# Designing a nanobody against a winged helix-turn-helix regulator

The target is a winged helix-turn-helix transcriptional regulator from Bacteroidia bacterium.

Target sequence: MDDFTELFSLLATCRLALRRNGNAALNQGRTRGLSIDDIILIEAIDPAEGIQVQALAQRTNRDVTLVSRQVSSLCAQGWLVKRRGKTDGRSRRIALTDRAANALDEAKSQAARVYEGMTSQLSPIEKKELCRMLRTIINA

Starting nanobody, numbered sequentially along the chain: QVQLVESGGALVQPGGSLRLSCAASGFTISGAALRWYRQAPGKEREWVAGMSGLLGITSYEDSVKGRFTISRDDARNTVYLQMNSLKPEDTAVYYCNVWSSGNYWGQGTQVTVSS

Computed backbone of the complex, before any changes:
């Protein structure tokens, strides 16, 4: 396998491994029932003001119909609620429950431990150099 | 004590570039959701850019896509907004927002794009 083909294969595989290991880490404790994609959606919700579903779809660069379905599922599971907006009483805003806010804090700790484990065989110098190389590729 | 301090706002000509910084103290930005907002005179505060905490996924408001880049430096505990090809419409006070174990806001830094 030439270096070019191997590089792209490794990048794709690494991205999948990060997502897989992250989801596995969330399958415990206060984050049980949430995926990495759920956490990314939740992070885009303003914890004080909430957010309209159209804006949430825009902030996550996703189709509004798919985001609406994910929001409905998270509401049914008790992670999110729909409320009237403070300035526009007719519009519905998606807001976090305390359960979701607490799960988000736990998810960050869980993911950090898993990602540290994935890179544990790399020295600090190797991690820095890898980041430099990836930034070079991304900015080419 | 928890603090976010924005800096780098300035007066620039159209087409110019600026880099805003947001330095956090009293808490770590590592793993946190990061956001930039702006507020133009007489307008509501609007979201400009965000970065997810877990995978670092970035997103941008349509009017700034391709011109603005959100980034982070965990070692310096700092969030950045690189702004290129600036337009008069980008004139606003820019606010940093970090969501970690709490929801933190900076005081803002003024960006003015004018001839």
């Amino acid at each position: 396998m030439d270096d070019f083909t191997e590089l792209f294969s490794l990048l794709a595989t690494c991205r999948l491994a990060l997502r897989r290991n992250g989801n596995a880490a969330l399958n415990q404790g206060r984050t049980r029932g949430l995926s990495i994609d759920d956490i990314i959606l939740i992070e885009a919700i303003d914890p004080a003001e909430g957010i309209q579903v159209q804006a949430l779809a825009q902030r996550t660069n996703r189709d509004v119909t798919l985001v609406s379905r994910q929001v409905s599922s998270l509401c049914a599971q008790g992670w999110l609620v729909k409320r009237r907006g403070k300035t526009d009483g007719r519009s519905r805003r998606i807001a976090l429950t305390d359960r979701a806010a607490n799960a988000l804090d736990e998810a960050k700790s869980q993911a950090a431990r898993v990602y540290e484990g994935m890179t544990s065989q790399l020295s600090p110098i190797e991690k820095k150099e890898l980041c430099r190389m990836l930034r070079t590729i991304i900015n080419a | 004590q928890v603090q976010l301090v924005e800096s780098g706002g300035a007066l620039v000509q159209p087409g110019g570039s600026l880099r805003l910084s947001c330095a956090a103290s009293g808490f770590t930005i590592s793993g946190a959701a990061l956001r930039w907002y702006r507020q133009a005179p007489g307008k509501e505060r609007e979201w400009v850019a965000g970065m997810s905490g877990l995978l670092g996924i970035t997103s941008y408001e349509d009017s700034v896509k391709g011109r603005f880049t959100i980034s982070r430096d965990d070692a310096r505990n700092t969030v950045y907004l690189q702004m290129n090809s600036l337009k008069p419409e980008d004139t606003a006070v820019y606010y940093c927002n970090v969501w970690s174990s709490g929801n933190y806001w900076g005081q803002g830094t003024q960006v003015t794009v004018s001839s």

Every structure and every effect on binding described here comes from computation, not from an experiment.

## L54F+I57L

The first mutant, L54F+I57L, is a better predicted binder than the starting design. Both changes sit in the nanobody's CDR2 loop. F54 keeps the leucine's contacts with target I36, I39, K108 and A111, reaches Y115 too, and adds a backbone hydrogen bond to E43. L57 rests against target I40, as isoleucine does. The larger ring probably fills this mostly nonpolar patch better, though neither change is tested alone. This mutant becomes the parent, the design on which further changes are made.

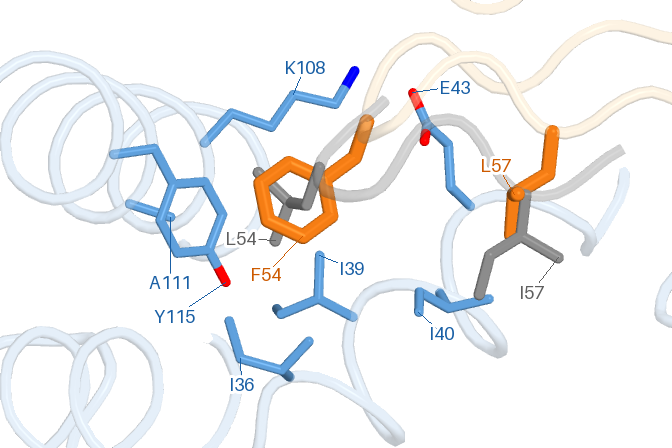
L54F+I57L beside target I36, I39, I40 and Y115, with old side chains in gray, new ones in orange and target residues in blue. In every panel, a dashed line is a polar contact in that particular model; a bond that most other predictions lack is treated as absent in the text.

## W99H+N103D

In CDR3, W99H+N103D brings a large predicted loss. The parent's W99 lies against target E43, P47, L96 and L104, and its N103 touches P47. The mutant cannot be placed reliably on the target. Histidine offers less nonpolar surface, and aspartate brings negative charge near target D46, so either could be responsible.

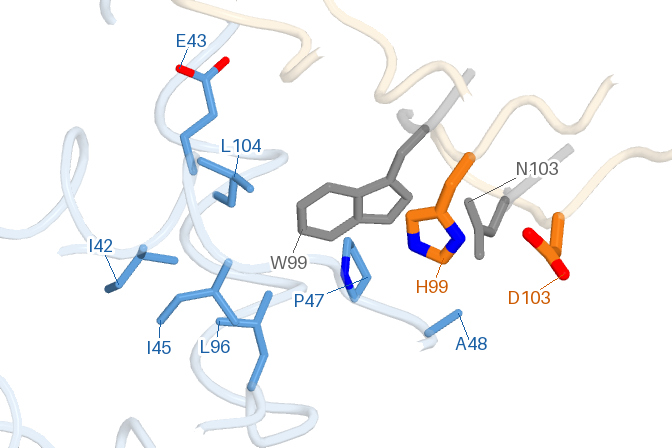
W99H+N103D with target residues including E43, P47, L96 and L104.

## N103Y

On its own, N103Y gives a predicted gain. The tyrosine keeps the contact with target P47 and adds a hydrogen bond to D46. It seems well suited to this target loop, with a flat ring for the proline and a hydroxyl for the acid. Backbone hydrogen bonds also appear from binder L55 to target Y115, and from binder W99 and S100 to target K108. N103Y is carried forward.

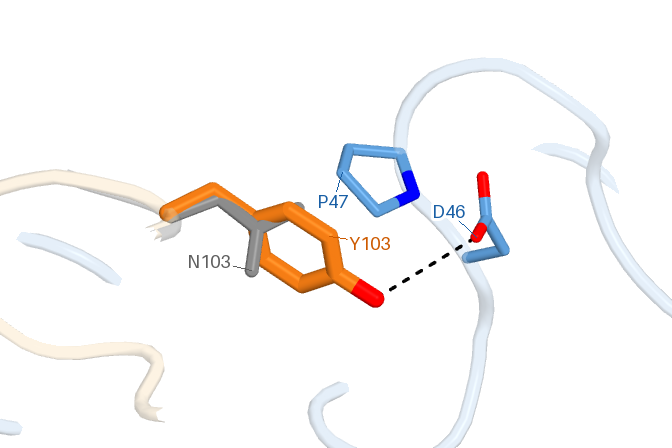
N103Y beside target D46 and P47, with the old binder laid onto the new pose.

## F54S+W99E

F54S+W99E makes a much poorer predicted binder, with no dependable pose. In the current parent, F54 nestles among target G22, L26, I36, A107 and A111, while W99 covers the patch around L96 and L104. The mutant gives up both rings and puts an acid where it could repel target E43. Lost hydrophobic contact is a likely cause, but the two changes cannot be separated.

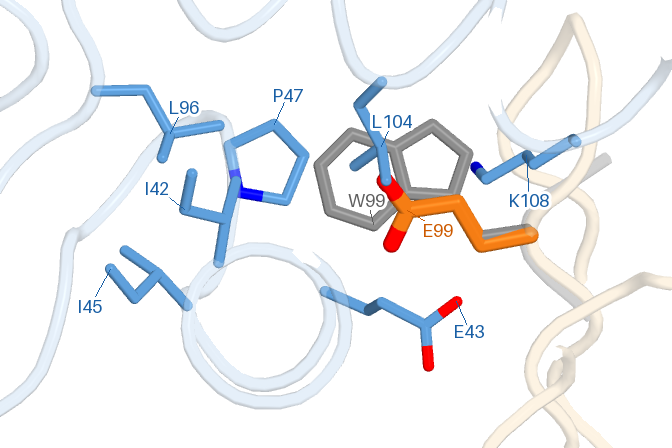
W99E laid onto the parent's pose, near target E43, L96, L104 and K108.

## G53E+Y103K

A large predicted loss follows from G53E+Y103K. Both new side chains form salt bridges, E53 in CDR2 with target K108 and K103 with target D46. However, E53 also sits near the target's acidic E43 and D105, and the glycine's backbone hydrogen bonds to E43 and Y115 disappear, as does the tyrosine's contact with P47. The binder shifts. The salt bridges apparently cannot pay for the repulsion and the disturbed fit.

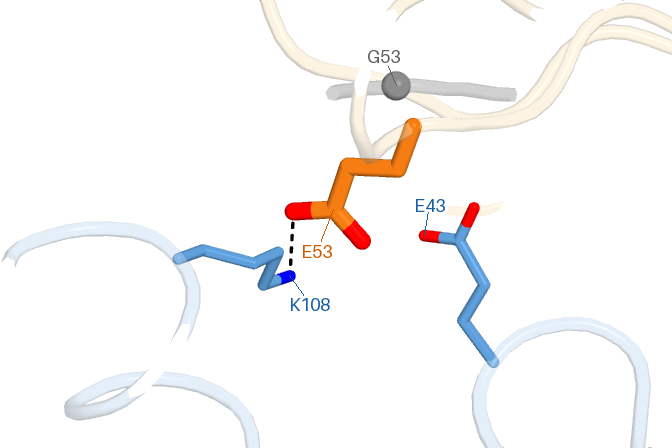
G53E with target E43 and K108, the old binder superimposed on the new pose.

## F54L+L57F

The F54L+L57F mutant is a far poorer predicted binder, and it docks differently. L54 leaves the hydrophobic patch for target E43 and K108. Where L57 grazes target I40, F57 lies against E43, A44 and R59. Leucine at 54 occupies the patch in the starting design, so the bulkier residue at 57 may help drive the rearrangement, although no mutant isolates it.

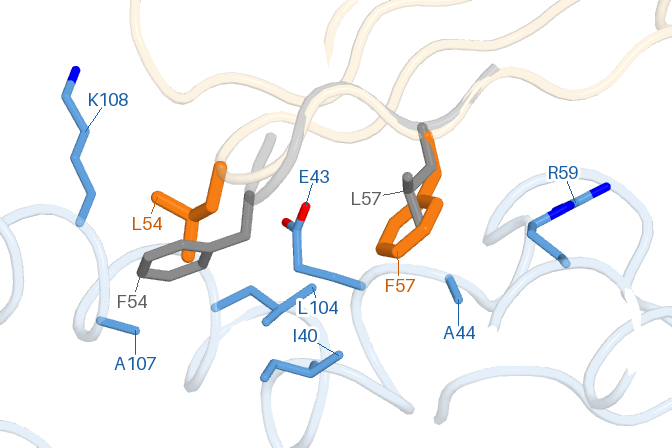
F54L+L57F near target I40, E43, R59 and K108, with the old binder laid onto the new pose.

## R35F

Changing CDR1 with R35F produces a predicted loss. The arginine donates a hydrogen bond to the backbone of target E43, whereas phenylalanine has no donor and only brushes that residue. Binder L55 also loses its hold on target L18 and Y115. New contacts from binder G31 and F54 evidently fall short of compensating.

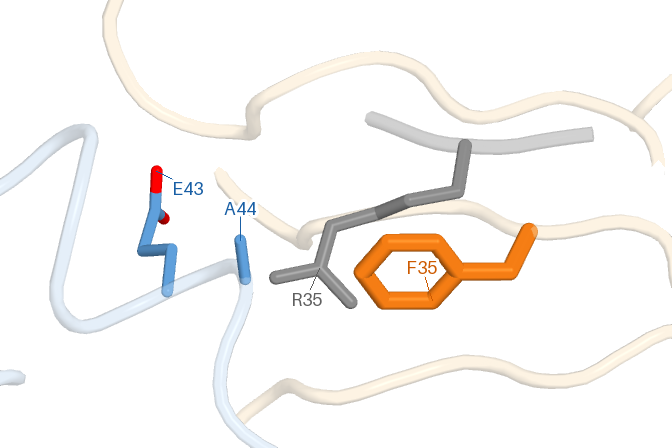
R35F next to target E43 and A44.

## W99F

W99F leaves predicted binding about the same. The smaller ring still meets target E43, P47, L96 and L104. It gives up target K108, which picks up a backbone hydrogen bond from binder T28. This suggests that the patch is content with an aromatic ring other than tryptophan's. The parent keeps W99.

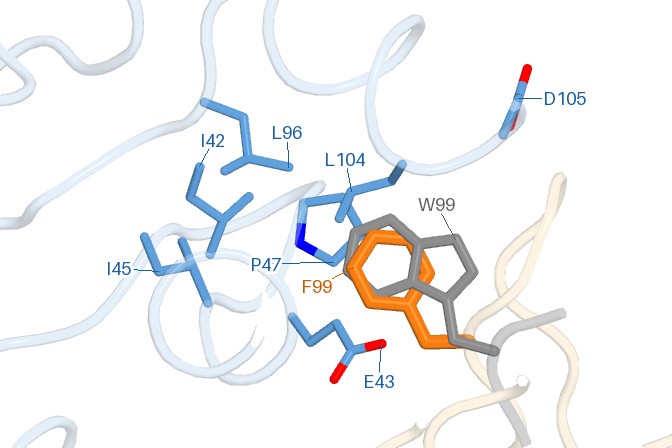
W99F among target E43, P47, L96 and L104.

## S52I

With S52I in CDR2, there is no clear predicted gain or loss. Isoleucine retains the serine's contact with target I40 and also touches E43. Elsewhere the effects seem to cancel: binder F54 gains target I39, for example, while binder L55 loses target L18. The change is not kept.

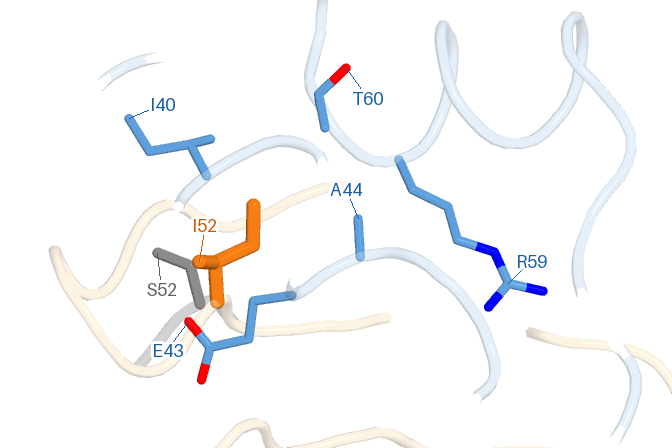
S52I near target I40, E43 and A44, with the old binder overlaid on the new pose.

## F54Y

Adding a hydroxyl through F54Y yields a poorer predicted binder. The ring stays among target G22, L26, I36 and A111, trading A107 for I39, so the contacts alone say little about the loss. One plausible reason is that the hydroxyl enters a nonpolar pocket without gaining a hydrogen bond to the target.

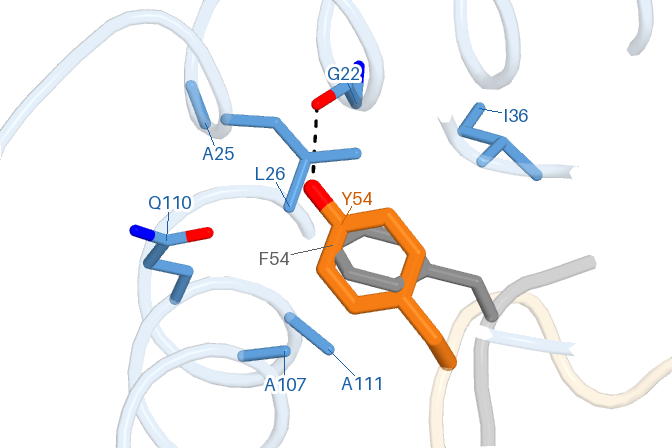
F54Y with target G22, L26, I36, A107 and A111.

## F54S+W99Y

F54S+W99Y causes a large predicted loss, and no convincing bound arrangement emerges. Serine is too small and polar to replace the ring between target L26, I36 and A111. Since position 99 tolerates phenylalanine, F54S is the likelier culprit, but tyrosine at 99 is never tested alone.

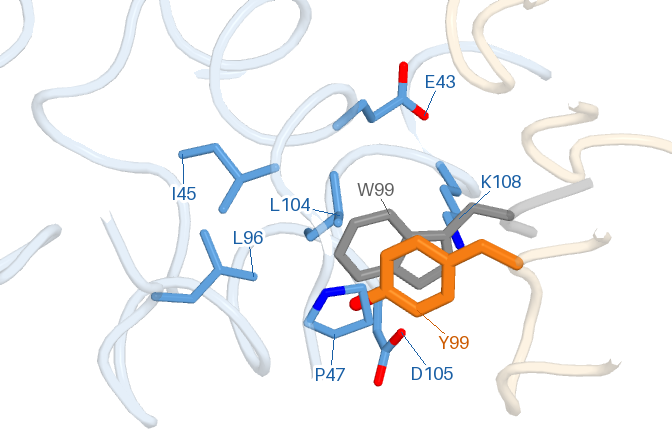
W99Y with target E43, P47, L96 and L104.

## G31D+Y103F

Pairing G31D in CDR1 with Y103F results in a predicted loss. F103 still touches target D46 and P47 but lacks the hydroxyl that bonds to D46. D31 makes only glancing contact with target K108 and forms no salt bridge, so its charge seems to earn little. Backbone hydrogen bonds from binder L55 and S100 also vanish. Either change could contribute.

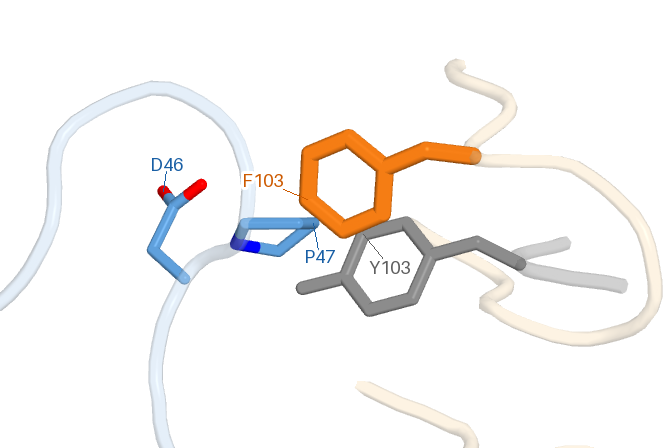
Y103F beside target D46 and P47.

## R35Y+S59G

R35Y+S59G is a much poorer predicted binder. Y35 preserves the hydrogen bond to the backbone of target E43, though without arginine's positive charge. In CDR2, binder S59 leans on target R59 and bonds to its backbone, while glycine hardly reaches it. Losing that bond, loosening the chain and removing a charge near E43 may all play a part.

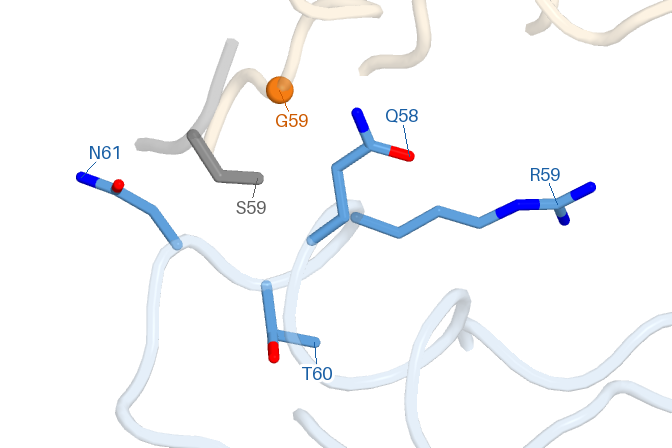
Binder S59G facing target Q58, R59, T60 and N61.

## F54Q+L55N

The predicted loss from F54Q+L55N is large, and the mutant finds no reliable pose. In the parent, L55 contacts target L18, I36 and I40, extending the hydrophobic surface covered by F54. Two polar amides are probably a poor match here, since burying them costs their hydrogen bonds with water.

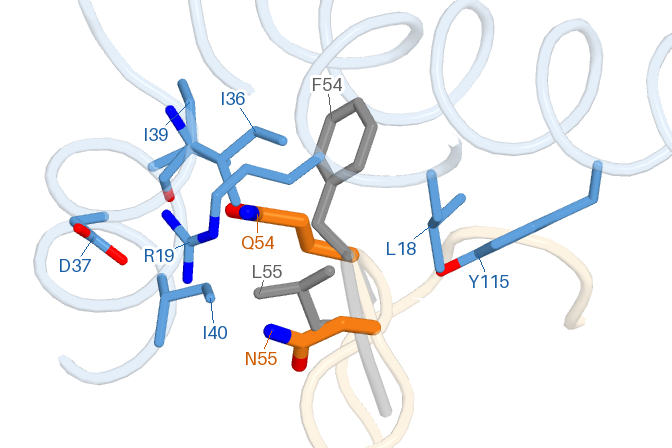
F54Q+L55N laid onto the parent's pose, near target L18, I36, I40 and Y115.

## G31H+T58E

G31H+T58E is roughly neutral for predicted binding. Glycine at 31 only skims the target, whereas histidine lies along its A111, A112 and Y115. In CDR2, E58 loses the threonine's faint contact with target N61, and binder W99 loses its backbone hydrogen bond to target K108. Gains and losses may offset each other, and the parent stays as it is.

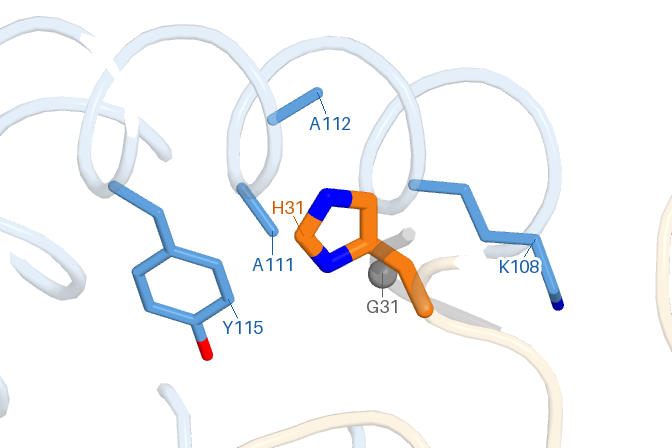
G31H with target K108, A111, A112 and Y115.

## G31F+S101Y

G31F+S101Y delivers a predicted gain. F31 covers target K108, A111, A112 and Y115, a helix face where small alanines leave room for a ring. In CDR3, S101 has no lasting partner, but Y101 rests on target D105 and makes a backbone hydrogen bond to it.

Binder T28 and A32 also engage target K108, and framework D62 bonds to target Q58, while the bond from binder Y37 to target R59 is among those lost. Broader coverage of the helix probably explains the gain, though neither change can claim it alone. Both join the parent.

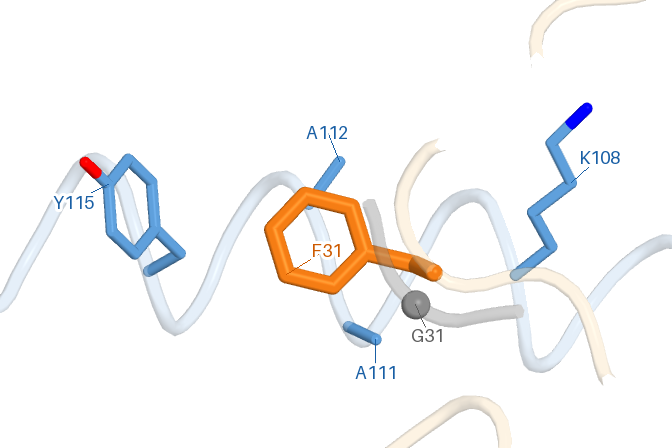
G31F with target K108, A111, A112 and Y115.

## L55F+S100N

Against this parent, L55F+S100N is a poorer predicted binder. F55 keeps target L18 and I36 but exchanges I40 for R19, and its neighbor F54 loses target L26. Binder position 100 stays peripheral, brushing target K108 instead of D105. Binder T28 and A32 let go of K108, although Y37 and Y103 regain their hydrogen bonds. The ring at 55 may crowd the CDR2 tip, but S100N could also matter.

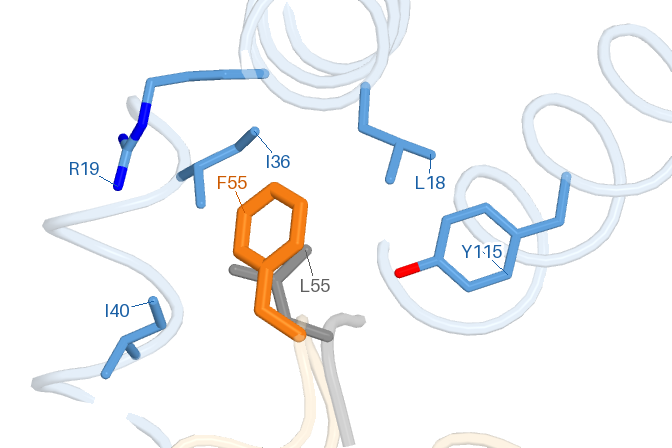
L55F among target L18, R19, I36, I40 and Y115.

## The final design: G31F+L54F+I57L+S101Y+N103Y

The best design combines L54F+I57L, N103Y and G31F+S101Y. It is a far better predicted binder than the starting nanobody, and its interface is modelled with confidence.

Final sequence: QVQLVESGGALVQPGGSLRLSCAASGFTISFAALRWYRQAPGKEREWVAGMSGFLGLTSYEDSVKGRFTISRDDARNTVYLQMNSLKPEDTAVYYCNVWSYGYYWGQGTQVTVSS

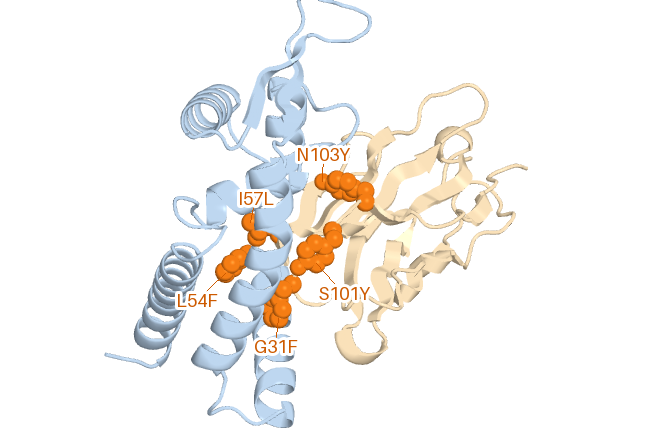
The final complex, with the target in pale blue, the binder in pale orange and the side chains changed from the start as orange spheres.

## What this target wants from a binder

The predictions favor a hydrophobic CDR2 tip, with binder F54 against target G22, L26, I36 and A111, and binder L55 against target L18, I36 and I40. Every mutant with a polar group at 54 fares worse, even tyrosine. Nearby, they favor keeping glycine at 53, whose backbone bonds to target E43, and an aliphatic residue at 57.

They also favor aromatic rings in the other two loops. Binder F31 and Y101 cover the target helix from D105 to Y115, and binder Y103 meets target P47. Binder W99 ends up against target A101, L104 and D105, and phenylalanine serves about as well there in an earlier parent. Among polar residues, binder S59, bonded to the backbone of target R59, looks worth keeping. So does binder R35, although its bond to target E43 is not among the final contacts.

The changes to avoid, by these predictions, are polar replacements at the CDR2 tip, extra bulk at 55 or 57, and acids placed near target E43, D46 or D105. Most of that evidence comes from paired changes, so it speaks more firmly about the pattern than about any single residue.